Side-chain swaps in a nanobody against a putative HicB family nuclease

The target was a putative RNase H-like HicB family nuclease from Acidobacteriaceae, possibly a single domain of the protein.

Target sequence: MTKTFLVVYAKVPGKNFAGQAPDVPGCVSAGDTLEEMRVMMREGLESHFQVMTEYGERLPEPATTSVDFKDDDFEDVEYFVVEHLQVEMPVQHHKGEAISA

Starting nanobody: QVQLVESGGGLVQAGGSLRLSCAASGFTSDVYVMHWYRQAPGKEREWVAAITSTNDNTHYADSVKGRFTISRDNAKNTVYLQMNSLKPEDTAVYYCNVNEFLGKFDLDTYWGQGTQVTVSA

This is the structural model for those sequences.
Amino acid sequence: MTKTFLVVYAKVPGKNFAGQAPDVPGCVSAGDTLEEMRVMMREGLESHFQVMTEYGERLPEPATTSVDFKDDDFEDVEYFVVEHLQVEMPVQHHKGEAISA
Amino acid sequence: QVQLVESGGGLVQAGGSLRLSCAASGFTSDVYVMHWYRQAPGKEREWVAAITSTNDNTHYADSVKGRFTISRDNAKNTVYLQMNSLKPEDTAVYYCNVNEFLGKFDLDTYWGQGTQVTVSA
């Protein structure tokens, strides 16, 4: 089963991209190119969800559909890339049951 | 400031194995991503693998999946790249790289000096 999450990549001047998904706080990724960011972000989210399942946590649902960037969000950020990323979701089980990835 | 020192490179025959190490020091945050990159002479730098500090998530370029394994020893602040089934096309200088997160989308980037890996036919 797949779900589509909005993801944000920030290009820091002279440095790599930093990536986050607003609906999945605590999952951060970095990469040197946009293609690398897509790999890092997709696999990072999938691994993050697997860990959440192993600890019996409820998986987040995609809810954010757009991002309103404020002036201070561009402090030390050259530009943002916003995209919708298809992510493979684990089967959510009753508390205490683990799923192998 | 973060300092990175790679080691473990060398000459090996095709089909062989090597383990690279990246010893890190000087972190001011416990949220970072460590990468391995490689660069062959006359070619552009290529991303190889990555591991996160927060949950040890691992990621690999397609060209190395199933052959290379990245891992981390938190107690030693050291990241490893286990390279198996090596091919002549894996010949390159391998670099360790860190992105240290200092806040929302605020990161610093650091590079090591590189270690040479040569795979003979």

Residues are numbered sequentially along each chain, not by an antibody scheme. The site comprised strands carrying the target's Val8, Ala10, Lys15, Asn16, Ala18 and Phe80, a helical face around Met40 and Glu43, and adjoining loops. The nanobody's CDR3 lay against the strands, while CDR2 and part of the framework met the helix.

All structures and binding outcomes here were predicted by computation, and none was measured. Each trial altered the nanobody and was compared with the template, the best design up to that point.

Trial 1. Tyrosine was put in place of Thr109, a CDR3 residue that only grazed the target's Lys15 and Asn16. The variant ranked worse and was dropped. It had no reliable pose, and the old, marginal contacts did not explain why.

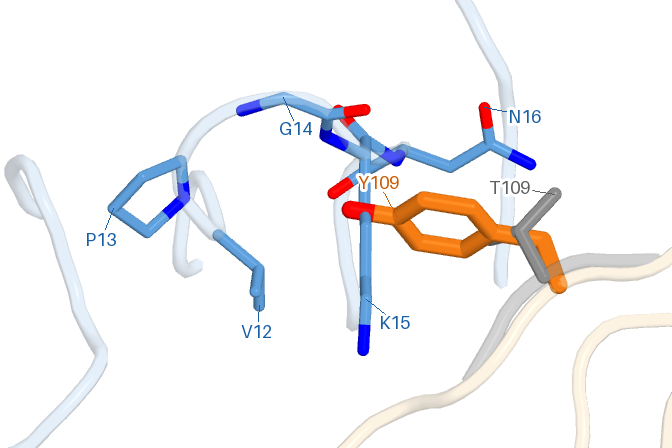
Tyrosine in place of Thr109, overlaid on the template's pose near target Lys15 and Asn16, with the old side chain gray, the new orange and target residues blue. Dashes in these pictures mark polar contacts in a single prediction; the text follows the consensus of the predictions, so the two can differ.

Trial 2. Valine went in place of Phe105 and tyrosine in place of Asp108. The phenylalanine had rested on the target's Val8, Ala10, Gln20 and Phe80, and the aspartate had formed a salt bridge with its Lys15. The pair was predicted to weaken binding, leaving no dependable pose. Either reduced nonpolar coverage or the missing charge could have been responsible.

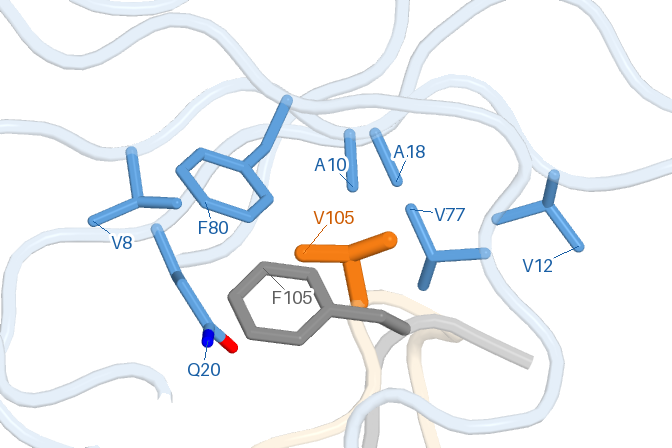
Valine in place of Phe105, with target Val8, Ala10, Gln20 and Phe80.

Trial 3. Tyrosine in place of Phe105 added a hydroxyl to the ring covering that same patch. This design ranked better and became the template. The ring kept its partners, while the binder's Asn57, Lys104 and Thr109 gained contacts with the target's Ser47, Gln20 and Asn16, respectively. The hydroxyl showed no hydrogen bond of its own, so the benefit may have come from subtly better seating.

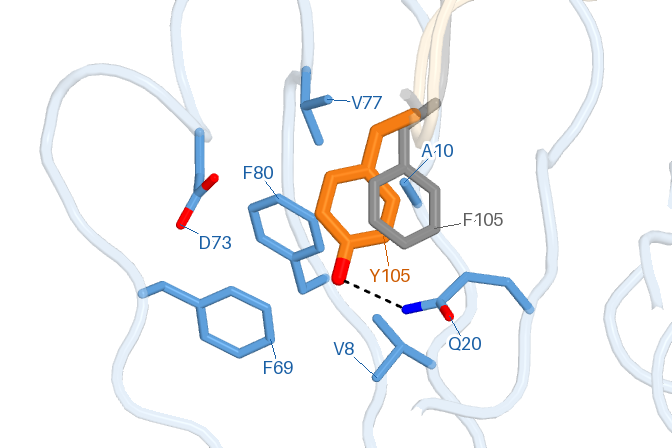
Tyrosine in place of Phe105, with target Val8, Ala10, Gln20 and Phe80.

Trial 4. Arginine in place of Tyr105, on the target's Phe80 patch, was combined with threonine in place of Asp108, the partner of its Lys15. Predicted binding weakened greatly, and no pose was trustworthy. A charged chain probably suited the nonpolar patch poorly, though the salt bridge was removed as well.

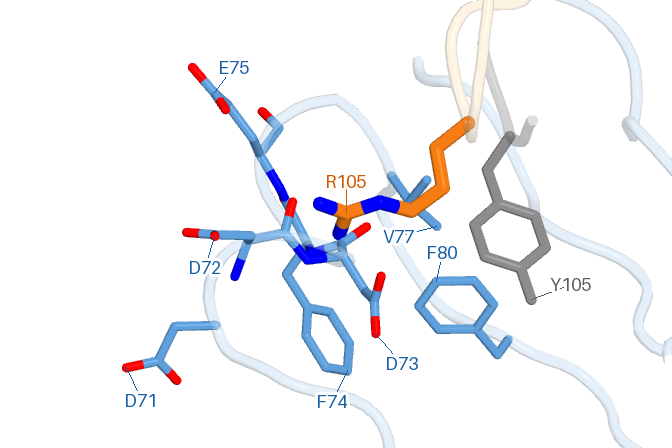
Arginine in place of Tyr105, overlaid on the template's pose near target Asp73, Val77 and Phe80.

Trial 5. Alanine went in place of Tyr105, and tyrosine in place of Leu107, which lay against the target's Val12, Lys15 and Ala18 and bonded to Lys15 through its backbone. The result ranked far worse and could not be placed reliably. The swaps may have uncovered one patch while crowding its neighbour.

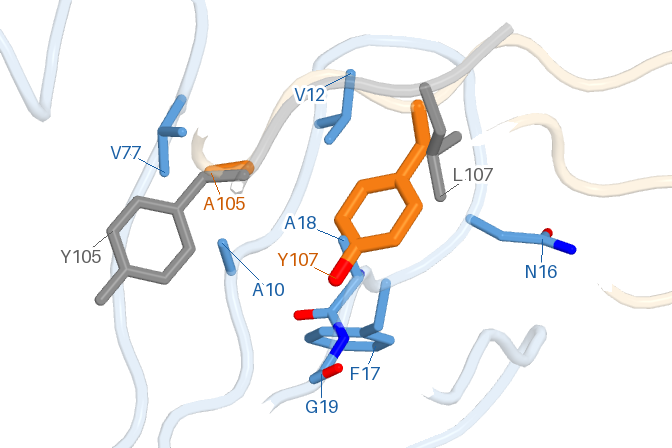
Alanine in place of Tyr105 and tyrosine in place of Leu107, overlaid on the template's pose near target Ala10, Val12 and Ala18.

Trial 6. Asparagine was tried alone in place of Leu107, exchanging hydrocarbon for a similarly sized amide beside the target's Val12 and Ala18. The swap was predicted to weaken binding sharply, and the pose became uncertain. This template apparently relied on leucine's nonpolar contact.

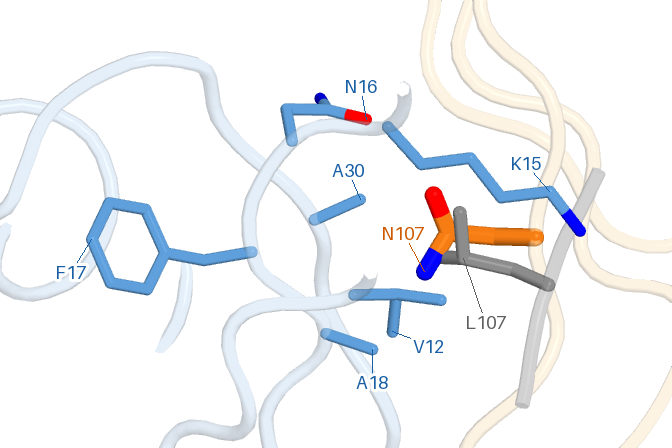
Asparagine in place of Leu107, with target Val12, Lys15 and Ala18.

Trial 7. The swaps were tyrosine in place of Asn57, leucine in place of Phe101, glycine in place of Lys104 and asparagine in place of Asp106. On the target, Asn57 had bonded to Ser47, Phe101 had covered Ala18 and Val28 through Ala30, and Lys104 had touched Gln20; Asp106 had no lasting partner. The variant ranked far worse, without a credible pose. Bulk against the helix and loss of the CDR3 ring were both plausible causes.

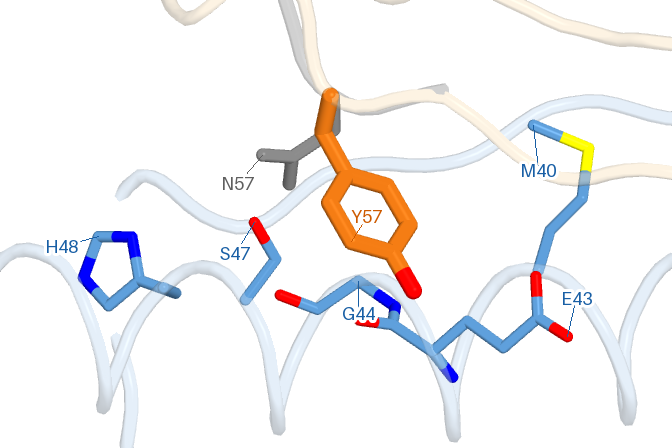
Tyrosine in place of Asn57, overlaid on the template's pose near target Gly44, Ser47 and His48.

Trial 8. Valine in place of Thr52, which brushed the target's Val28, accompanied aspartate in place of Asn99, which bonded to its Asn16 and touched Ala30. The ranking was essentially unchanged, and the template stood. In a shifted pose, Val52 met the target's Val28 and Asp99 paired with its Lys15, but the binder's Val33 and His35 lost contact with target Ala30. Gains and losses seemed to cancel.

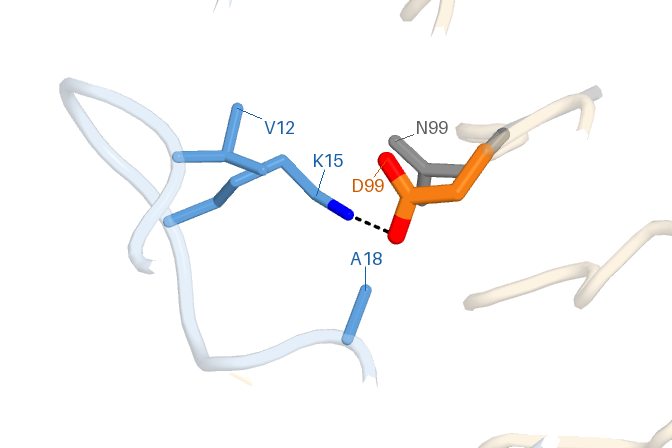
Aspartate in place of Asn99, with the old binder overlaid on the new pose near target Val12, Lys15 and Ala18.

Trial 9. CDR2 received glycine in place of Asp56, alanine in place of Asn57 and methionine in place of His59, while CDR3 received asparagine in place of Leu107. Asp56 had no steady partner; the others had engaged the target's Ser47, its Met40 and Glu43, and its Val12, Lys15 and Ala18, respectively. The combination ranked far better and became the template. Ala57 nestled against the target's Ser47 and His48, and Met59 spread over its Met40, Glu43 and Gly44, suggesting that a close nonpolar fit suited the helix. Gly56 remained without a partner, and Asn107 kept only the backbone bond. Since that asparagine had ranked far worse alone, the CDR2 swaps probably offset or altered its effect, though none could be credited individually.

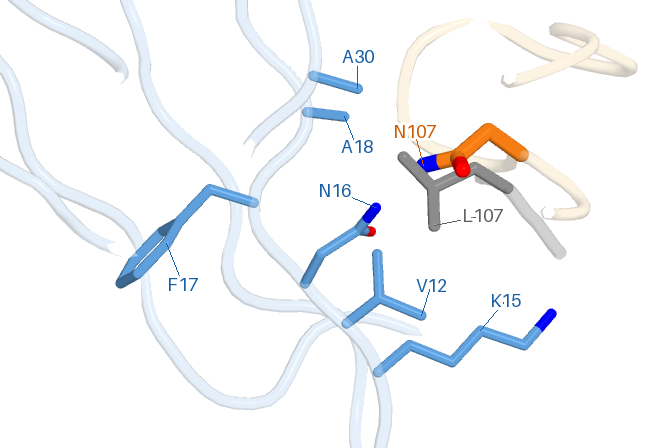
Asparagine in place of Leu107, with target Val12, Lys15, Asn16 and Ala18.

Trial 10. Isoleucine was put in place of Thr52, still only just touching the target's Val28. Binding was predicted to weaken markedly. Ile52 reached the target's Cys27 and Val28, but the binder lost hydrogen bonds from Asn55 to the target's His48 backbone and from Thr58 to its Ser47. The larger side chain probably nudged CDR2 off the helix; the smaller valine had been tolerated in trial 8, albeit in another background.

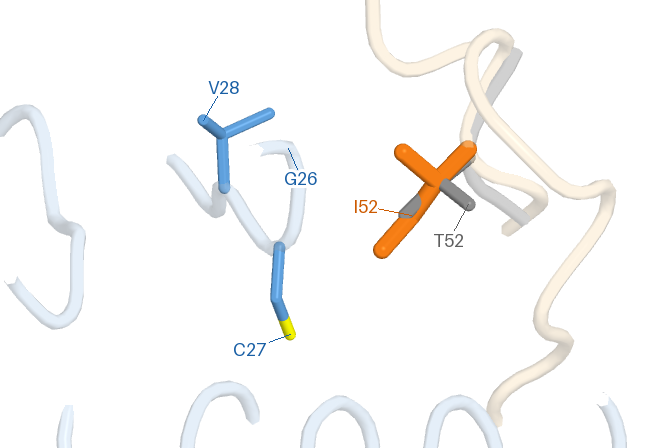
Isoleucine in place of Thr52, with target Gly26, Cys27 and Val28.

Trial 11. Lysine went in place of Val33, a CDR1 residue resting on the target's Val28, and tyrosine in place of Asn55, which bonded to its His48 and touched Val51. This pair ranked far worse and gave no reliable pose. Charge at a nonpolar contact, or loss of the amide's hydrogen bonds, could have explained it.

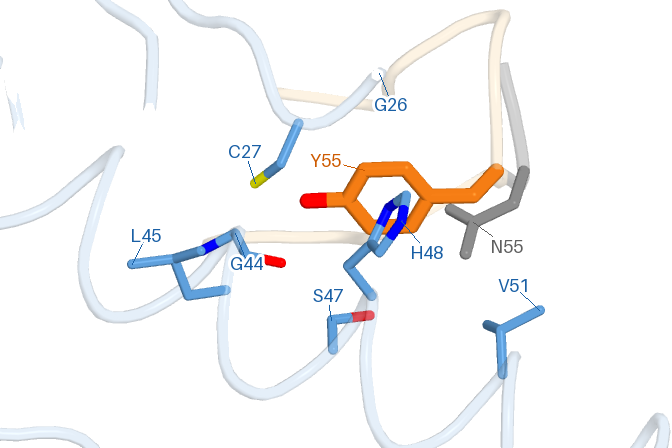
Tyrosine in place of Asn55, overlaid on the template's pose near target Ser47, His48 and Val51.

Trial 12. Lysine in place of Thr58, which hydrogen-bonded to the target's Ser47, came with arginine in place of Asn107, whose backbone held its Lys15. Predicted binding weakened severely, and the placement was uncertain. Both long, positive side chains may have been hard to accommodate, with the arginine also close to a target lysine.

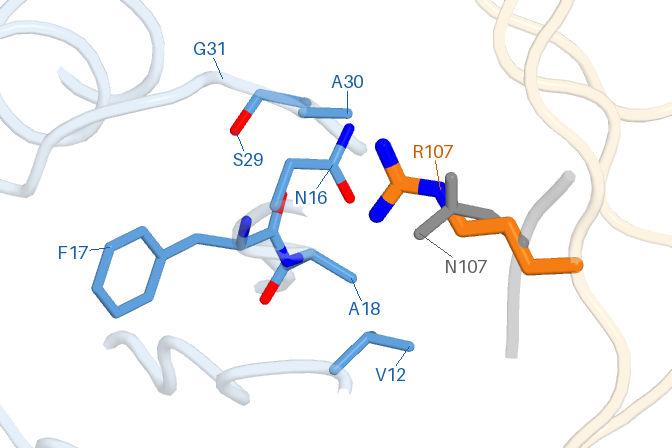
Arginine in place of Asn107, overlaid on the template's pose near target Val12, Asn16 and Ala18.

Trial 13. Isoleucine in place of Val31, on the target's Val28, was paired with glutamine in place of Ala57, against its Ser47 and His48. The design ranked far worse, with no convincing pose. Glutamine may have overfilled the space beside the helix, although the isoleucine could not be cleared.

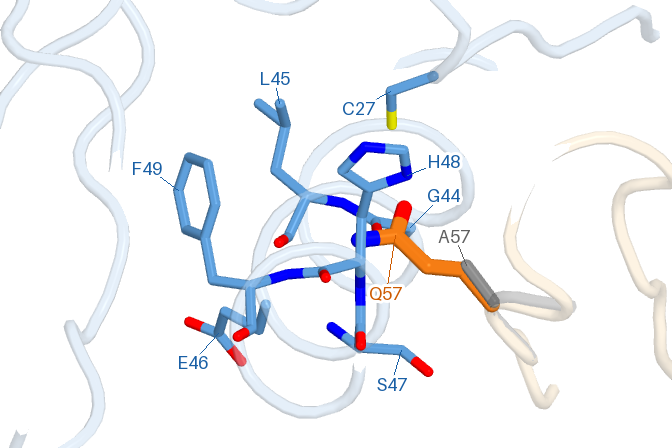
Glutamine in place of Ala57, overlaid on the template's pose near target Gly44, Ser47 and His48.

Trial 14. Valine went in place of Phe101, which covered the target's Ala18 and Val28, and phenylalanine in place of Tyr105, now on its Ala10, Val77 and Phe80. A large weakening of binding was predicted, and no pose was secure. Phenylalanine at 105 had supported the starting interface, making the lost ring at 101 the likelier, though unproven, cause.

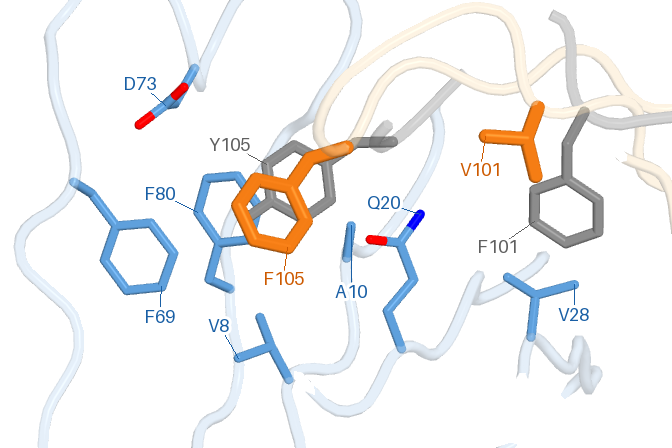
Phenylalanine in place of Tyr105 and valine in place of Phe101, with target Ala10, Val28 and Phe80.

Trial 15. Asparagine in place of Thr58 and glutamine in place of Tyr105 changed the residues facing the target's Ser47 and Phe80, respectively. The variant ranked far worse and lacked a dependable pose. The amides perhaps reproduced neither threonine's bonding geometry nor tyrosine's broad face.

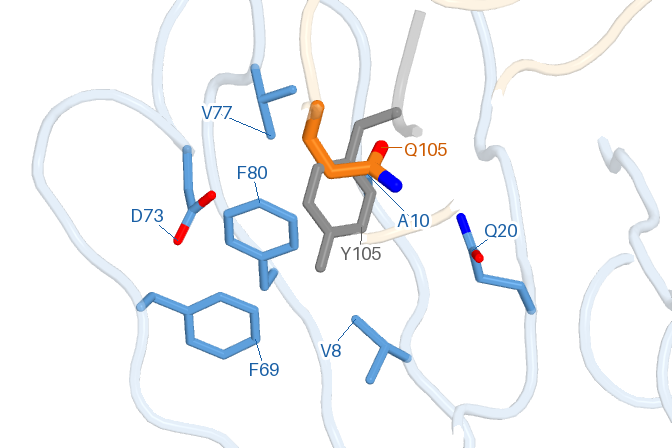
Glutamine in place of Tyr105, with target Ala10, Val77 and Phe80.

Trial 16. Histidine went in place of Asn55, threonine in place of Asn99, isoleucine in place of Tyr105 and serine in place of Asn107. The old residues had engaged the target's His48, Asn16, Phe80 patch and Lys15, in that order. Together the swaps were predicted to weaken binding greatly. With the pose unresolved and so much of the interface altered, no single cause emerged.

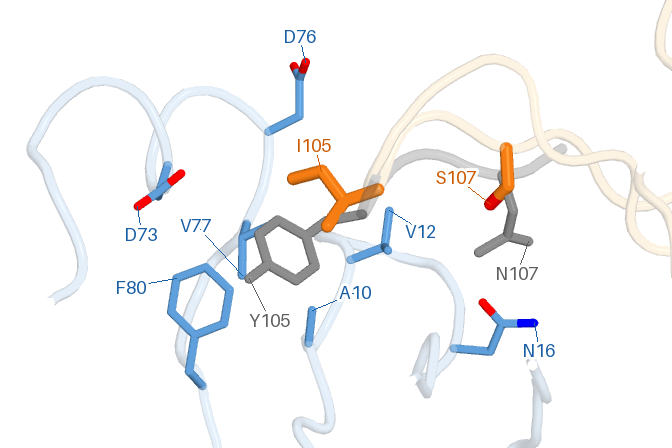
Isoleucine in place of Tyr105 and serine in place of Asn107, overlaid on the template's pose near target Ala10, Asn16 and Phe80.

Trial 17. Glutamate was put in place of both Asp106, which had no steady partner, and Thr109, which skimmed the target's Asn16. The pair was predicted to strengthen binding and was carried forward. Glu109 hydrogen-bonded to Asn16, and the binder's Tyr105 extended onto the target's Phe69 and Asp73. These gains presumably outweighed any repulsion, for Glu106 sat near the target's Asp76 and Glu109 near its Asp32.

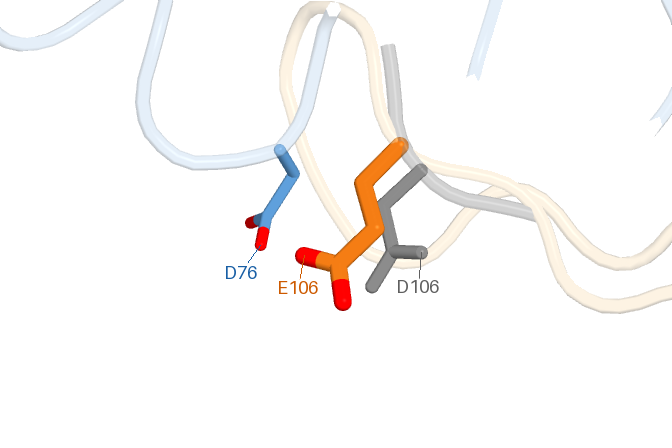
Glutamate in place of Asp106, with target Asp76.

Trial 18. The swaps were isoleucine in place of Val31, phenylalanine in place of Thr54, arginine in place of Lys104 and leucine in place of Tyr105. The old residues had, respectively, touched the target's Val28, bonded to its Gly26 backbone, bonded to its Gln20 and covered its Phe80 patch. The result ranked far worse, with no trustworthy pose. Losing the threonine's hydroxyl or the tyrosine's ring may have contributed, but neither was isolated.

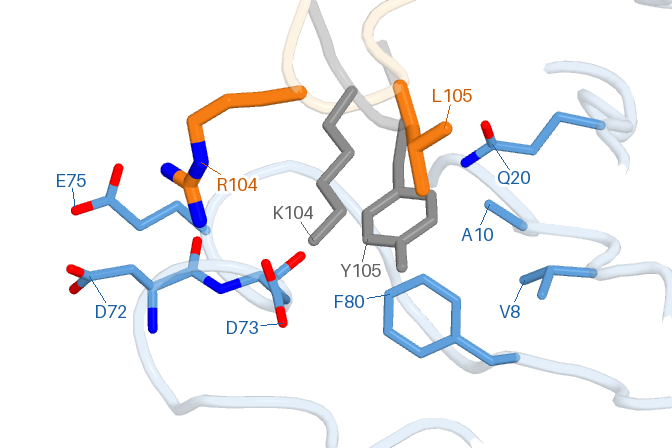
Leucine in place of Tyr105 and arginine in place of Lys104, overlaid on the template's pose near target Ala10, Gln20 and Phe80.

Trial 19. Asparagine in place of Asp108 neutralized the partner of the target's Lys15. The ranking held about level, so the template was kept. A hydrogen bond replaced the salt bridge, suggesting that a polar partner sufficed here and that charge was not essential.

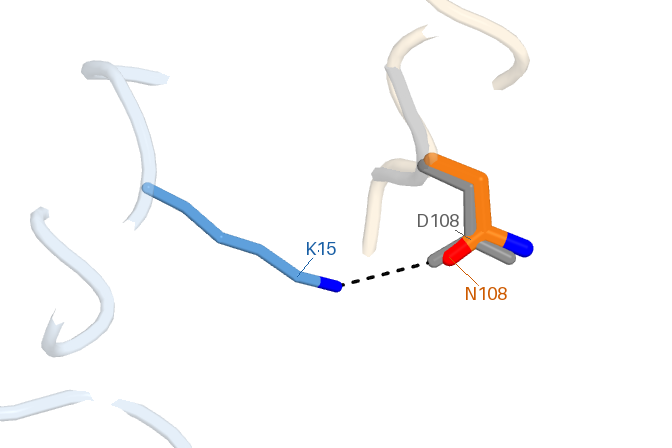
Asparagine in place of Asp108, with target Lys15.

The best design came from trial 17. It carried Gly56, Ala57, Met59, Tyr105, Glu106, Asn107 and Glu109, ranked far better than the start, and had a confidently predicted interface.

Final nanobody: QVQLVESGGGLVQAGGSLRLSCAASGFTSDVYVMHWYRQAPGKEREWVAAITSTNGATMYADSVKGRFTISRDNAKNTVYLQMNSLKPEDTAVYYCNVNEFLGKYENDEYWGQGTQVTVSA

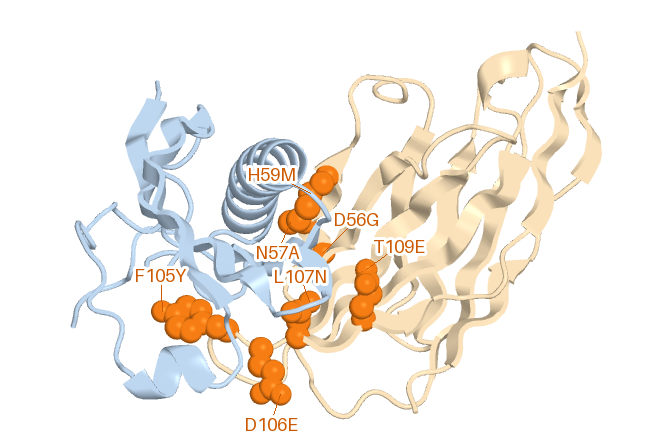
The final complex, with the target pale blue, the binder pale orange and side chains differing from the start as orange spheres.

The predictions favored aromatic cover of the target's strands: tyrosine at binder position 105 over Val8, Ala10 and Phe80, and probably phenylalanine at 101 over Ala18 and Val28. Along the helix they favored Gly56, Ala57 and Met59 as a group, with Asn55 and Thr58 bonding to the target's His48 and Ser47. The target's Lys15 and Asn16 were met by polar partners: aspartate or asparagine at 108, Asn99, and Glu109, introduced with Glu106. Asparagine at 107 was acceptable only alongside the remodelled CDR2. Binder Val31 and Val33 stayed on the target's Val28, and framework Trp47, Arg45 and Lys65 on its Met40, Asp32 and Glu43. The predictions argued against isoleucine at 52 and, with less certainty because those swaps came in combinations, against bulk at 57 and nonaromatic side chains at 101 or 105.